A proline in a loop, with a glycine before it and a run of arginines after it, marks the site on our target, a bacterial secondary thiamine-phosphate synthase enzyme. The structures and binding changes described here are all computed, not measured.

The target's sequence: MRQTFTVATPSHAALVPIDREVQSAIDALGLRDGVLHLFTLHTTCALLINENADPDVVGDVLRRLETMVPWQVAGDRHGEGNSAAHVKSLLIGPDLTLPVQDGQPLLGTWQGVFLAEFDGPRRRTVVATALRA

The starting design, a 91-residue minibinder: GEMRLVRDALRKEFEELGFDEALAMAEAFFEENGLDDSSSLEELAAVFEKNPQSSIVSYIAGMFGFDEEYTLDFSEEQREFLRELYRKFAV

Predicted starting complex, target first:
């Protein structure tokens, strides 16, 4: 069984917490124990787990990604001019696999689930699939 | 005009979400492309054709094609036009 949800993203680059959407999908799927697979349907955003306690971590991550993959690079040929977003998406990945226990994602104290926006603002689609234990 | 309905719905969403940067980007996009409250949906579609890569184009198309609550203030003719924009531009 699958659930689909959208994430509105606020800016050109952002890590958008989606822990509420993940929990809502787990609840709607009736998933108690097993695995939740998350997959985004886009090539210019990504899904990741990182610290969701100190907001400076998010800022540092985005700044360092911009340093590693600058938006403007001579020689880029993609007509939309957003090759950097495609590269960031490729490096991080379109999916996550989350263990679920007692109807909750099994996350460490500092872990949050994010949609990483690299070419926003946009409305992004995520597909959640339950694999029951 | 028809564009006023689009701009009002978009402004309401971004204000409710606290997306100040997205709102500023959308207003700049409309100004750059000569779209104001009196503009038609046909004029909006022409701007979409010229800017298919724009995140604002994708946002608007997705907003009105995916989520029925944003079309409550539109006529059925306007809704069908917006569904056509969704099919073409929401990526």
């Amino acid at each position: 069984m699958r659930q689909t949800f959208t994430v509105a993203t606020p800016s050109h680059a952002a890590l958008v917490p989606i822990d509420r959407e993940v929990q809502s999908a787990i609840d709607a799927l009736g998933l108690r124990d097993g695995v939740l697979h998350l997959f985004t349907l886009h090539t210019t955003c990504a899904l990741l787990i990182n610290e969701n306690a100190d907001p400076d971590v998010v800022g540092d991550v985005l700044r360092r990604l911009e340093t590693m993959v600058p938006w403007q690079v001579a020689g880029d040929r993609h007509g939309e001019g957003n090759s950097a977003a495609h590269v960031k998406s490729l490096l991080i990945g379109p999916d996550l696999t989350l263990p679920v226990q007692d109807g909750q994602p099994l996350l460490g104290t500092w872990q949050g689930v994010f949609l990483a926006e690299f070419d926003g603002p946009r409305r992004r689609t995520v597909v959640a699939t339950a694999l029951r234990a | 005009g028809e564009m006023r309905l689009v701009r009002d719905a978009l402004r309401k969403e971004f204000e409710e979400l606290g997306f100040d940067e997205a709102l500023a980007m959308a207003e700049a996009f409309f100004e750059e492309n000569g779209l104001d409250d009196s503009s038609s949906l046909e004029e909006l579609a022409a701007v979409f054709e010229k800017n298919p890569q724009s995140s604002i184009v994708s946002y608007i198309a997705g907003m009105f094609g995916f989520d029925e609550e944003y079309t409550l203030d539109f006529s059925e003719e306007q809704r069908e036009f917006l569904r056509e924009l969704y099919r073409k531009f929401a990526v």

That proline is target Pro121. Each step mutates the binder and is compared with the incumbent, the best design so far.

How do p.Ala22Val and p.Ser55Phe look for binding? Ala22, in helix 2, touches target Pro121 and shares a backbone hydrogen bond with Pro10. Ser55, in helix 4, rests against target Gly120, Pro121 and Arg122, hydrogen-bonding to the backbone of the first two. Poor: predicted binding deteriorates sharply, and no reliable pose emerges. Both replacements probably crowd the loop, and phenylalanine has no hydroxyl to offer.

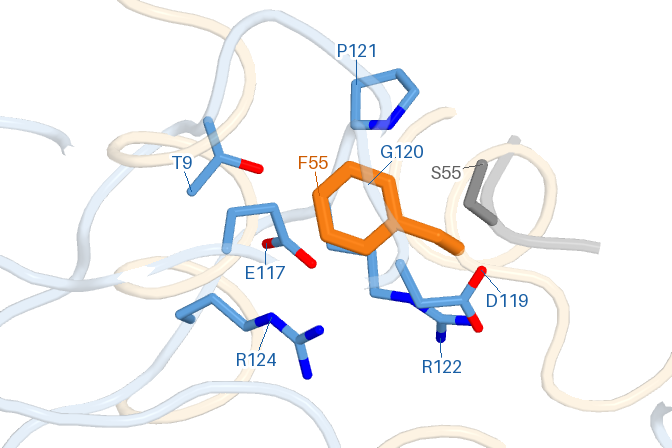
Binder p.Ser55Phe, overlaid on the earlier pose beside target Gly120, Pro121 and Arg122, with the old side chain gray, the new orange and the target blue. Each close-up shows one of several predicted models, with close polar atoms joined by dashes; the text goes by what most predictions agree on, which may be fewer bonds.

Are p.Ala22Asn and p.Asp67Lys a help, a hindrance or neither? Ala22 sits by the target's two prolines, while Asp67, in a loop, only grazes target Arg123. A large hindrance, by prediction, leaving the pose uncertain. Asparagine may be too big or polar for its spot, and lysine brings positive charge near an arginine.

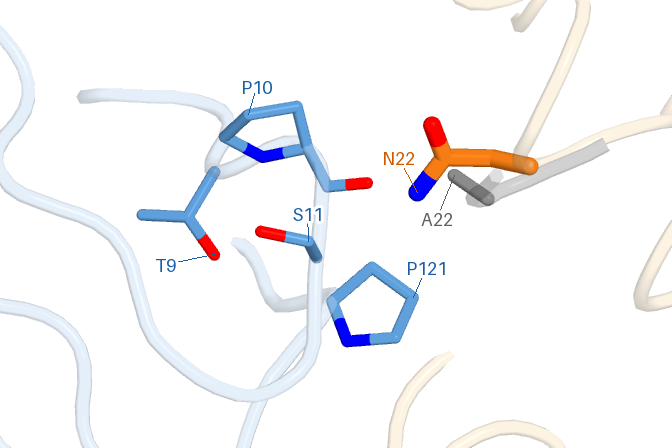
Binder p.Ala22Asn near target Pro10 and Pro121.

Would a variant with p.Tyr59Ala and p.Val91Asn beat the incumbent? Tyr59, in helix 4, lies against target Ala8, Pro121, Arg122 and Arg123; Val91, at the binder's C-terminus, brushes target His42 and Arg122. Probably not: it is predicted to fall far short, with no dependable placement. Losing the broad tyrosine ring seems the likelier cause.

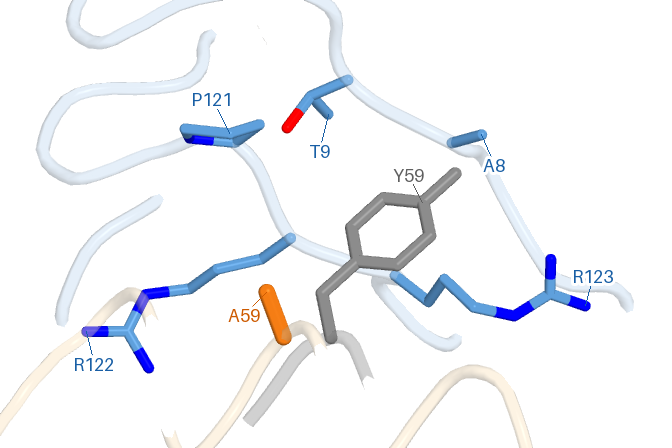
Binder p.Tyr59Ala, overlaid on the earlier pose near target Ala8, Pro121 and Arg123.

Should p.Ile56Val with p.Tyr59His bind worse than the incumbent? Ile56 joins its helix 4 neighbour Tyr59 against target Pro121. Yes, worse in the prediction, and the pose is unresolved. Both side chains shrink, perhaps leaving the proline less well covered.

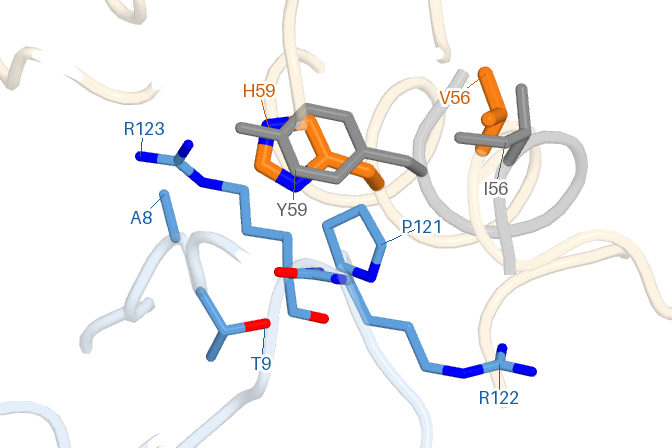
Binder p.Tyr59His and p.Ile56Val around target Pro121 and Arg123.

Is it true or false that p.Phe19Tyr and p.Val91Arg change binding very little? Phe19, in a loop, lies along target Ala8, Thr9 and Pro10, and Val91 hardly reaches the target. False: predicted binding improves, and this pair enters the incumbent. Tyr19 keeps the ring's contacts and adds a hydrogen bond to the target Ala8 backbone. Arg91 forms a salt bridge with target Glu80 and a backbone hydrogen bond to Arg124. Elsewhere, binder Phe66 reaches target Thr4, and Ile56 eases off Pro121. Either mutation's new polar contacts could explain the gain.

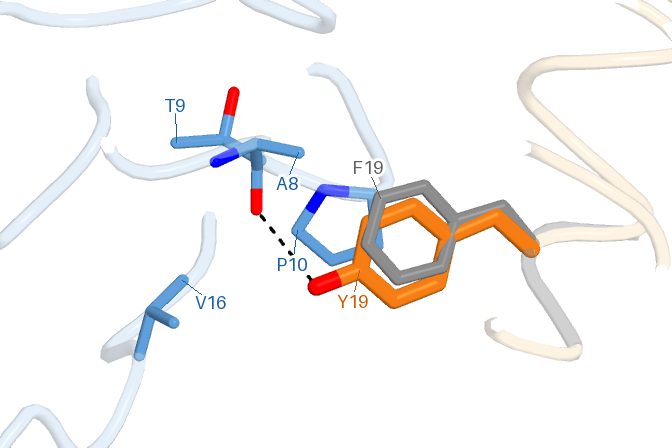
Binder p.Phe19Tyr beside target Ala8, Thr9 and Pro10.

What is the outlook for p.Glu13Asp with p.Tyr19Phe? Glu13, in helix 1, makes a salt bridge with target Arg123, and Tyr19 bonds to the target backbone. Poor: predicted binding is much weaker. Asp13 keeps the bridge, Phe19 keeps its packing, and binder Tyr70 even gains contact and a hydrogen bond with Arg123. The missing hydroxyl at 19 is a suspect, but the contacts hardly explain so large a drop.

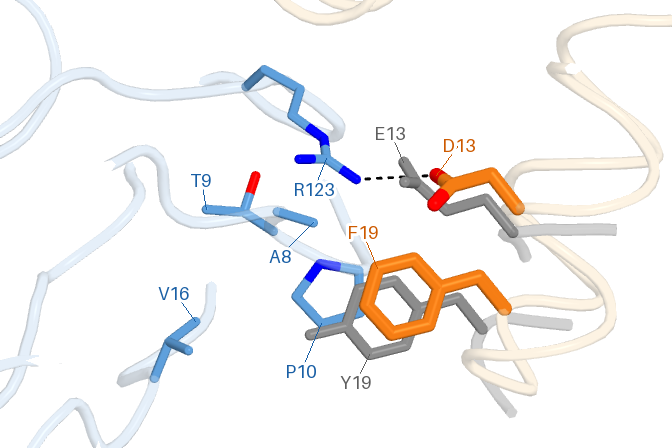
Binder p.Tyr19Phe and p.Glu13Asp with target Ala8, Pro10 and Arg123.

What is your verdict on p.Tyr19Phe with p.Arg91His? The old residues bond to target Ala8 and Glu80, respectively. A predicted hindrance. Phe19 loses the hydrogen bond, and His91 merely skims target His42 and Arg122. Binder Met63 and Phe66 also lose contacts, though Gln53 gains a backbone hydrogen bond to target Arg122. Histidine, shorter and mostly neutral, is probably a weak partner for Glu80, but either mutation could be responsible.

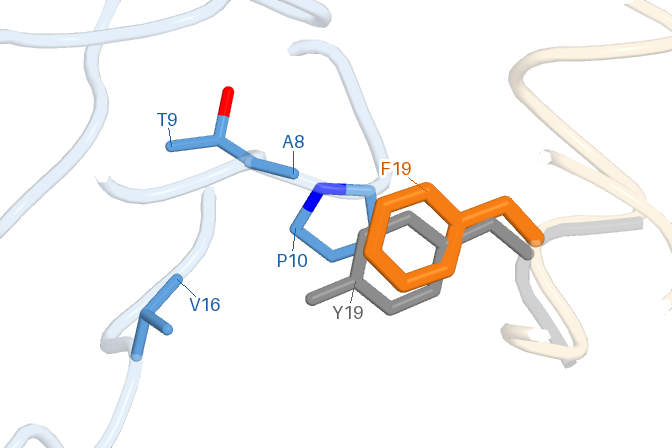
Binder p.Tyr19Phe against target Ala8, Thr9 and Pro10.

If built, would p.Glu13Asn with p.Ile56Val outdo the incumbent? Glu13 pairs with target Arg123, while Ile56 now only grazes Pro121. Probably not: the prediction is far worse and gives no trustworthy pose. Neutral asparagine cannot make a salt bridge, and valine might also loosen the binder's own packing.

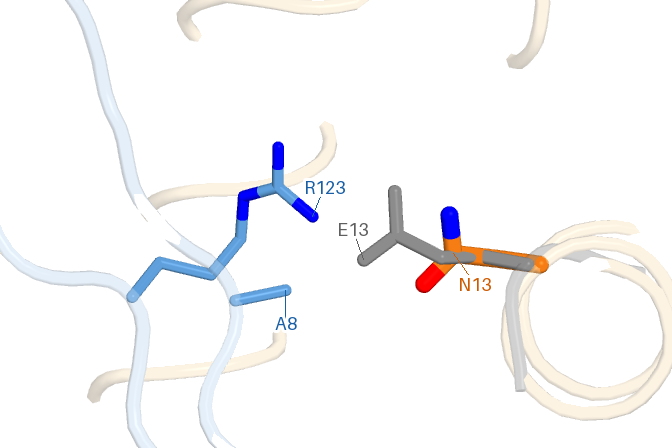
Binder p.Glu13Asn near target Ala8 and Arg123.

Should we expect weaker binding from p.Leu17Glu and p.Ser55Thr? Leu17, in helix 1, lightly touches target Ala8, and Ser55 nestles against the Pro121 loop. Yes, much weaker by prediction, with the docking in doubt. Threonine keeps a hydroxyl, but its extra methyl may not fit, and glutamate puts charge in a possibly hydrophobic spot.

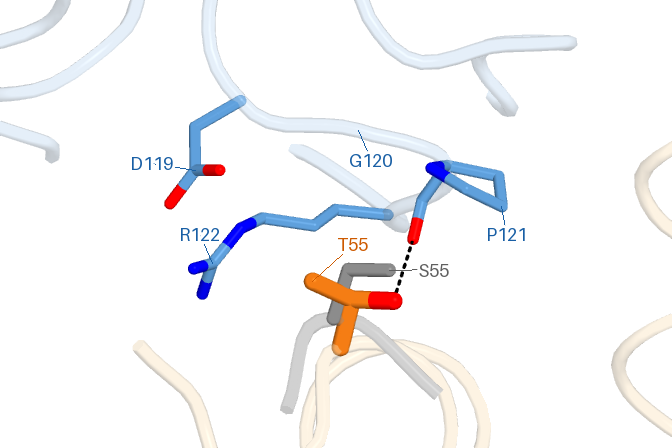
Binder p.Ser55Thr beside target Gly120, Pro121 and Arg122.

True or false: do p.Tyr19Ile and p.Arg91Ile leave binding about the same? Tyr19 covers target Ala8 through Pro10, and Arg91 pairs with Glu80. False: predicted binding deteriorates greatly, and no convincing pose remains. Isoleucine offers neither ring, hydroxyl nor charge, so both attachments probably suffer.

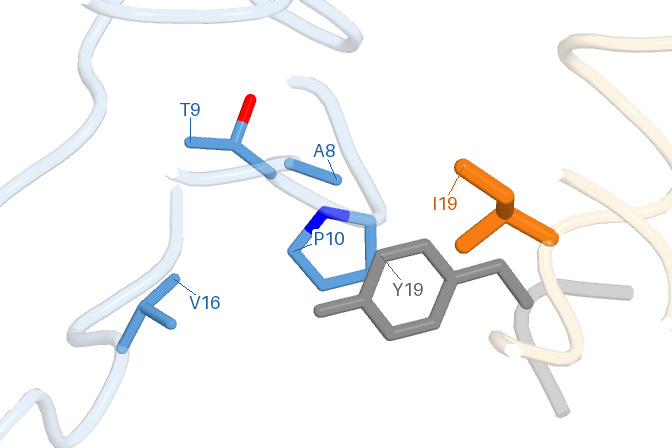
Binder p.Tyr19Ile near target Ala8, Thr9 and Pro10.

How does p.Glu13Asp look alongside p.Tyr19Met? Glu13 holds target Arg123, and Tyr19 holds the Ala8 backbone. Poor: a steep predicted decline, without a settled pose. Aspartate managed the salt bridge earlier, so flexible methionine may be failing to replace a flat ring, although both Asp13 variants fare badly.

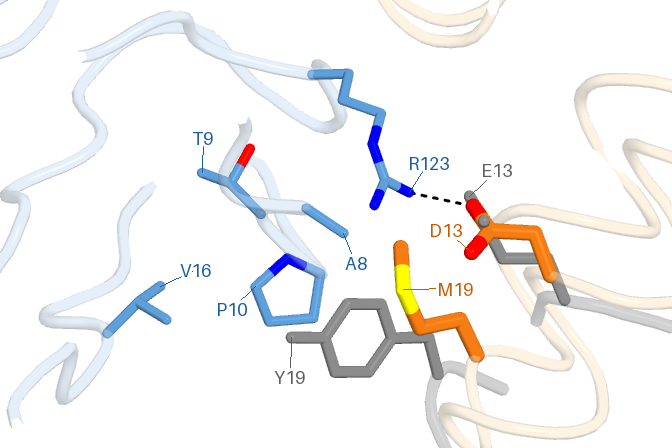
Binder p.Tyr19Met and p.Glu13Asp with target Ala8, Pro10 and Arg123.

Do p.Gln53Ala and p.Asp67Leu help, hinder or do neither? Gln53, in a loop, leans on target Glu80, and Asp67 has a salt bridge with Arg123 in this incumbent. They help, in the prediction, and both are carried forward. Ala53 still touches Glu80, while Leu67 makes no lasting target contact. Binder Glu69 now bridges to Arg123 and Tyr70 hydrogen-bonds to it, as Met63 lets go. This rearrangement may be favorable, but the contacts do not single out either mutation.

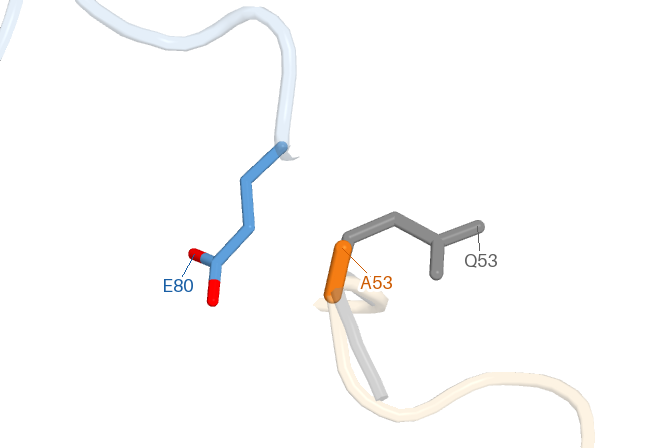
Binder p.Gln53Ala next to target Glu80.

Could a variant with p.Tyr19Ala and p.Ala53Asn overtake the incumbent? Tyr19 lies along target Ala8 through Pro10, and Ala53 meets Glu80. Probably not: it is predicted to trail far behind, its placement unclear. Alanine gives up both ring and hydroxyl, plausibly the greater cost, since a similar amide, glutamine, has already sat at 53.

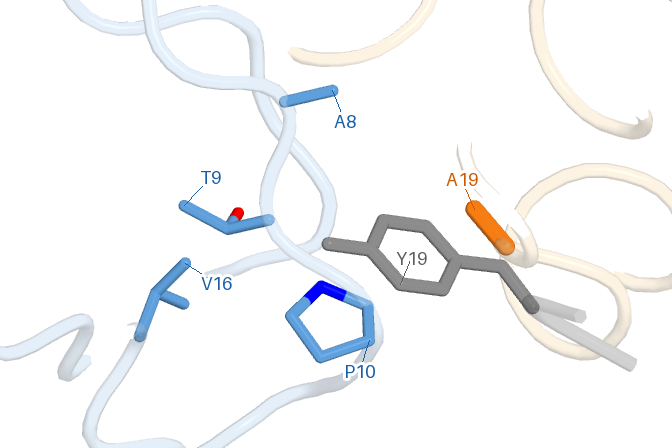
Binder p.Tyr19Ala, overlaid on the earlier pose by target Ala8, Thr9 and Pro10.

Should p.Glu69Lys with p.Arg91Lys bind less well? Glu69, in a loop, pairs with target Arg123, and Arg91 with Glu80. Yes, far less well by prediction, and no firm pose results. Lys69 probably turns attraction into repulsion. Lys91 keeps its charge but lacks arginine's reach and forked hydrogen-bonding tip.

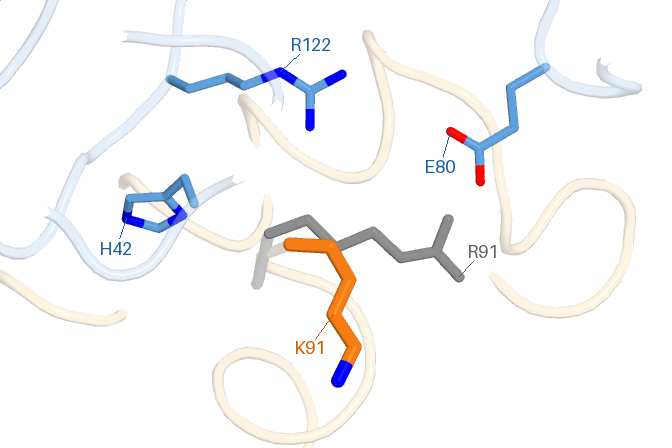
Binder p.Arg91Lys, overlaid on the earlier pose near target His42, Glu80 and Arg122.

Is it true that p.Glu21Arg and p.Tyr59Leu make little difference? Glu21, in helix 2, touches target Ser11, and Tyr59 spans Ala8 and Pro121 through Arg123. No: predicted binding drops heavily, and the pose is unreliable. Leucine may be unable to match a flat ring against proline and arginine, and Arg21 adds positive charge near an arginine-rich site.

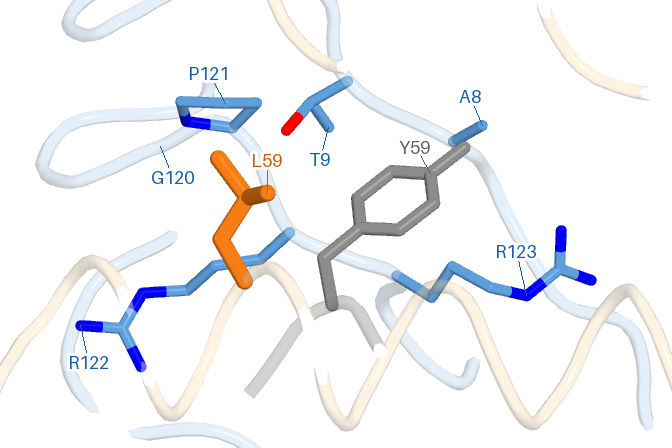
Binder p.Tyr59Leu, overlaid on the earlier pose among target Ala8, Pro121, Arg122 and Arg123.

What are the prospects for p.Tyr19Thr with p.Glu69Gly? Tyr19 bonds to the target Ala8 backbone, and Glu69 to Arg123. Poor: predicted binding is far worse, with no credible arrangement. Threonine's hydroxyl is probably too close to its own backbone to stand in for tyrosine's, while glycine removes a charge and may loosen the loop.

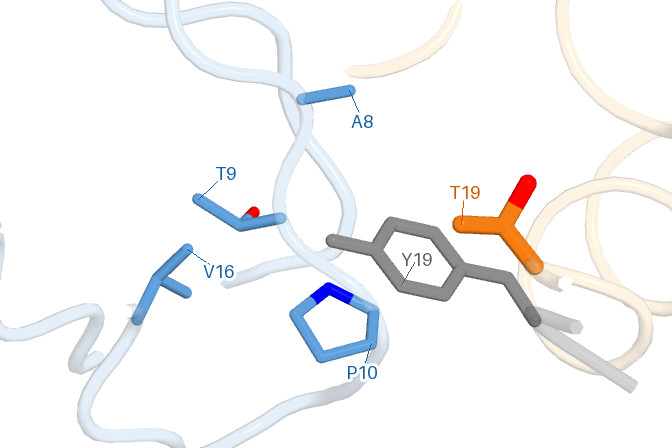
Binder p.Tyr19Thr, overlaid on the earlier pose beside target Ala8, Thr9 and Pro10.

Would you call p.Ala53Tyr with p.Ser55Asp a help, a hindrance or neither? Ala53 touches target Glu80, and Ser55 bonds to the backbone of the Pro121 loop. A major predicted hindrance, leaving the pose undetermined. Aspartate ordinarily cannot donate a hydrogen bond and may be repelled by target Asp119, while tyrosine could crowd Glu80.

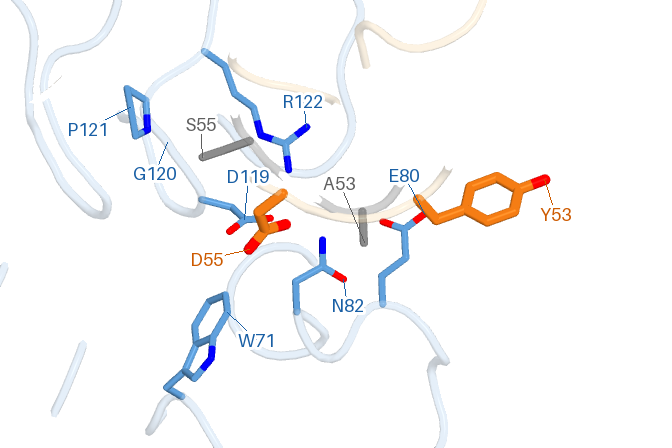
Binder p.Ser55Asp and p.Ala53Tyr, overlaid on the earlier pose near target Glu80, Asp119 and Pro121.

Assuming p.Gly62His with p.Leu67Asp were built, would it beat the incumbent? Gly62, in helix 4, scarcely meets target Arg123, and Leu67 has no persistent contact. Most likely, yes: predicted binding improves, making this the incumbent. His62 settles against target Thr6 and Arg123 and hydrogen-bonds to Arg123 and Thr125. Binder Met63 regains Arg123, while Phe66 leaves Thr6 and Glu69 loses its salt bridge. Asp67 stays clear of the target, so histidine filling the space beside the strands is the likelier, though unisolated, explanation.

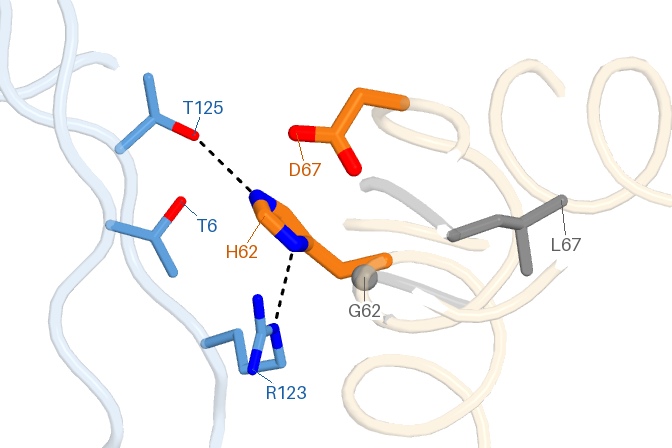
Binder p.Gly62His and p.Leu67Asp, with target Thr6, Arg123 and Thr125.

That design is the best overall, with a confidently modelled interface and far better predicted binding than the start. It carries p.Phe19Tyr, p.Gln53Ala, p.Gly62His and p.Val91Arg, with position 67 back at aspartate.

Its sequence: GEMRLVRDALRKEFEELGYDEALAMAEAFFEENGLDDSSSLEELAAVFEKNPASSIVSYIAHMFGFDEEYTLDFSEEQREFLRELYRKFAR

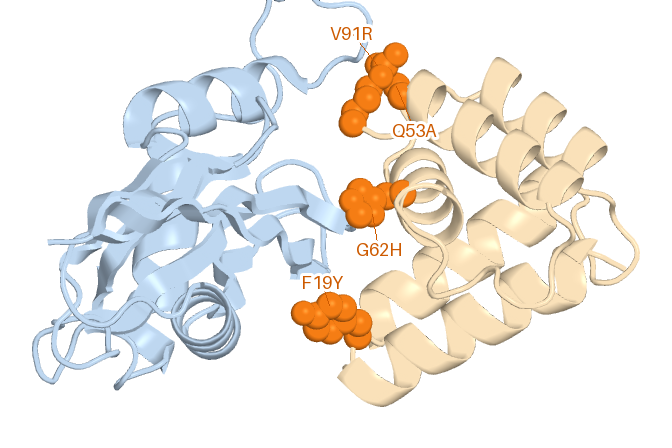
The whole final complex, target pale blue and binder pale orange, with side chains that differ from the start as orange spheres.

What does this target want? Because mutations come in pairs, each preference is an inference. The predictions favor a close fit around target Pro121, with small Ala22 and Ser55, hydrophobic Met25 and aromatic Tyr59 from the binder. They favor tyrosine at binder 19, its ring along target Ala8 through Pro10 and its hydroxyl available to the backbone. On the strands, they favor histidine at binder 62, able to pack and hydrogen-bond, with Met63 against target Arg123 and Phe66 against Thr125. Charges pair across the interface: binder Glu13 with target Arg123, and binder Arg91 with target Glu80, which small Ala53 also touches.

The predictions discourage enlarging binder positions 22 or 55, replacing either tyrosine at 19 or 59, shortening Glu13 or Arg91, and placing positive charge near target Arg123.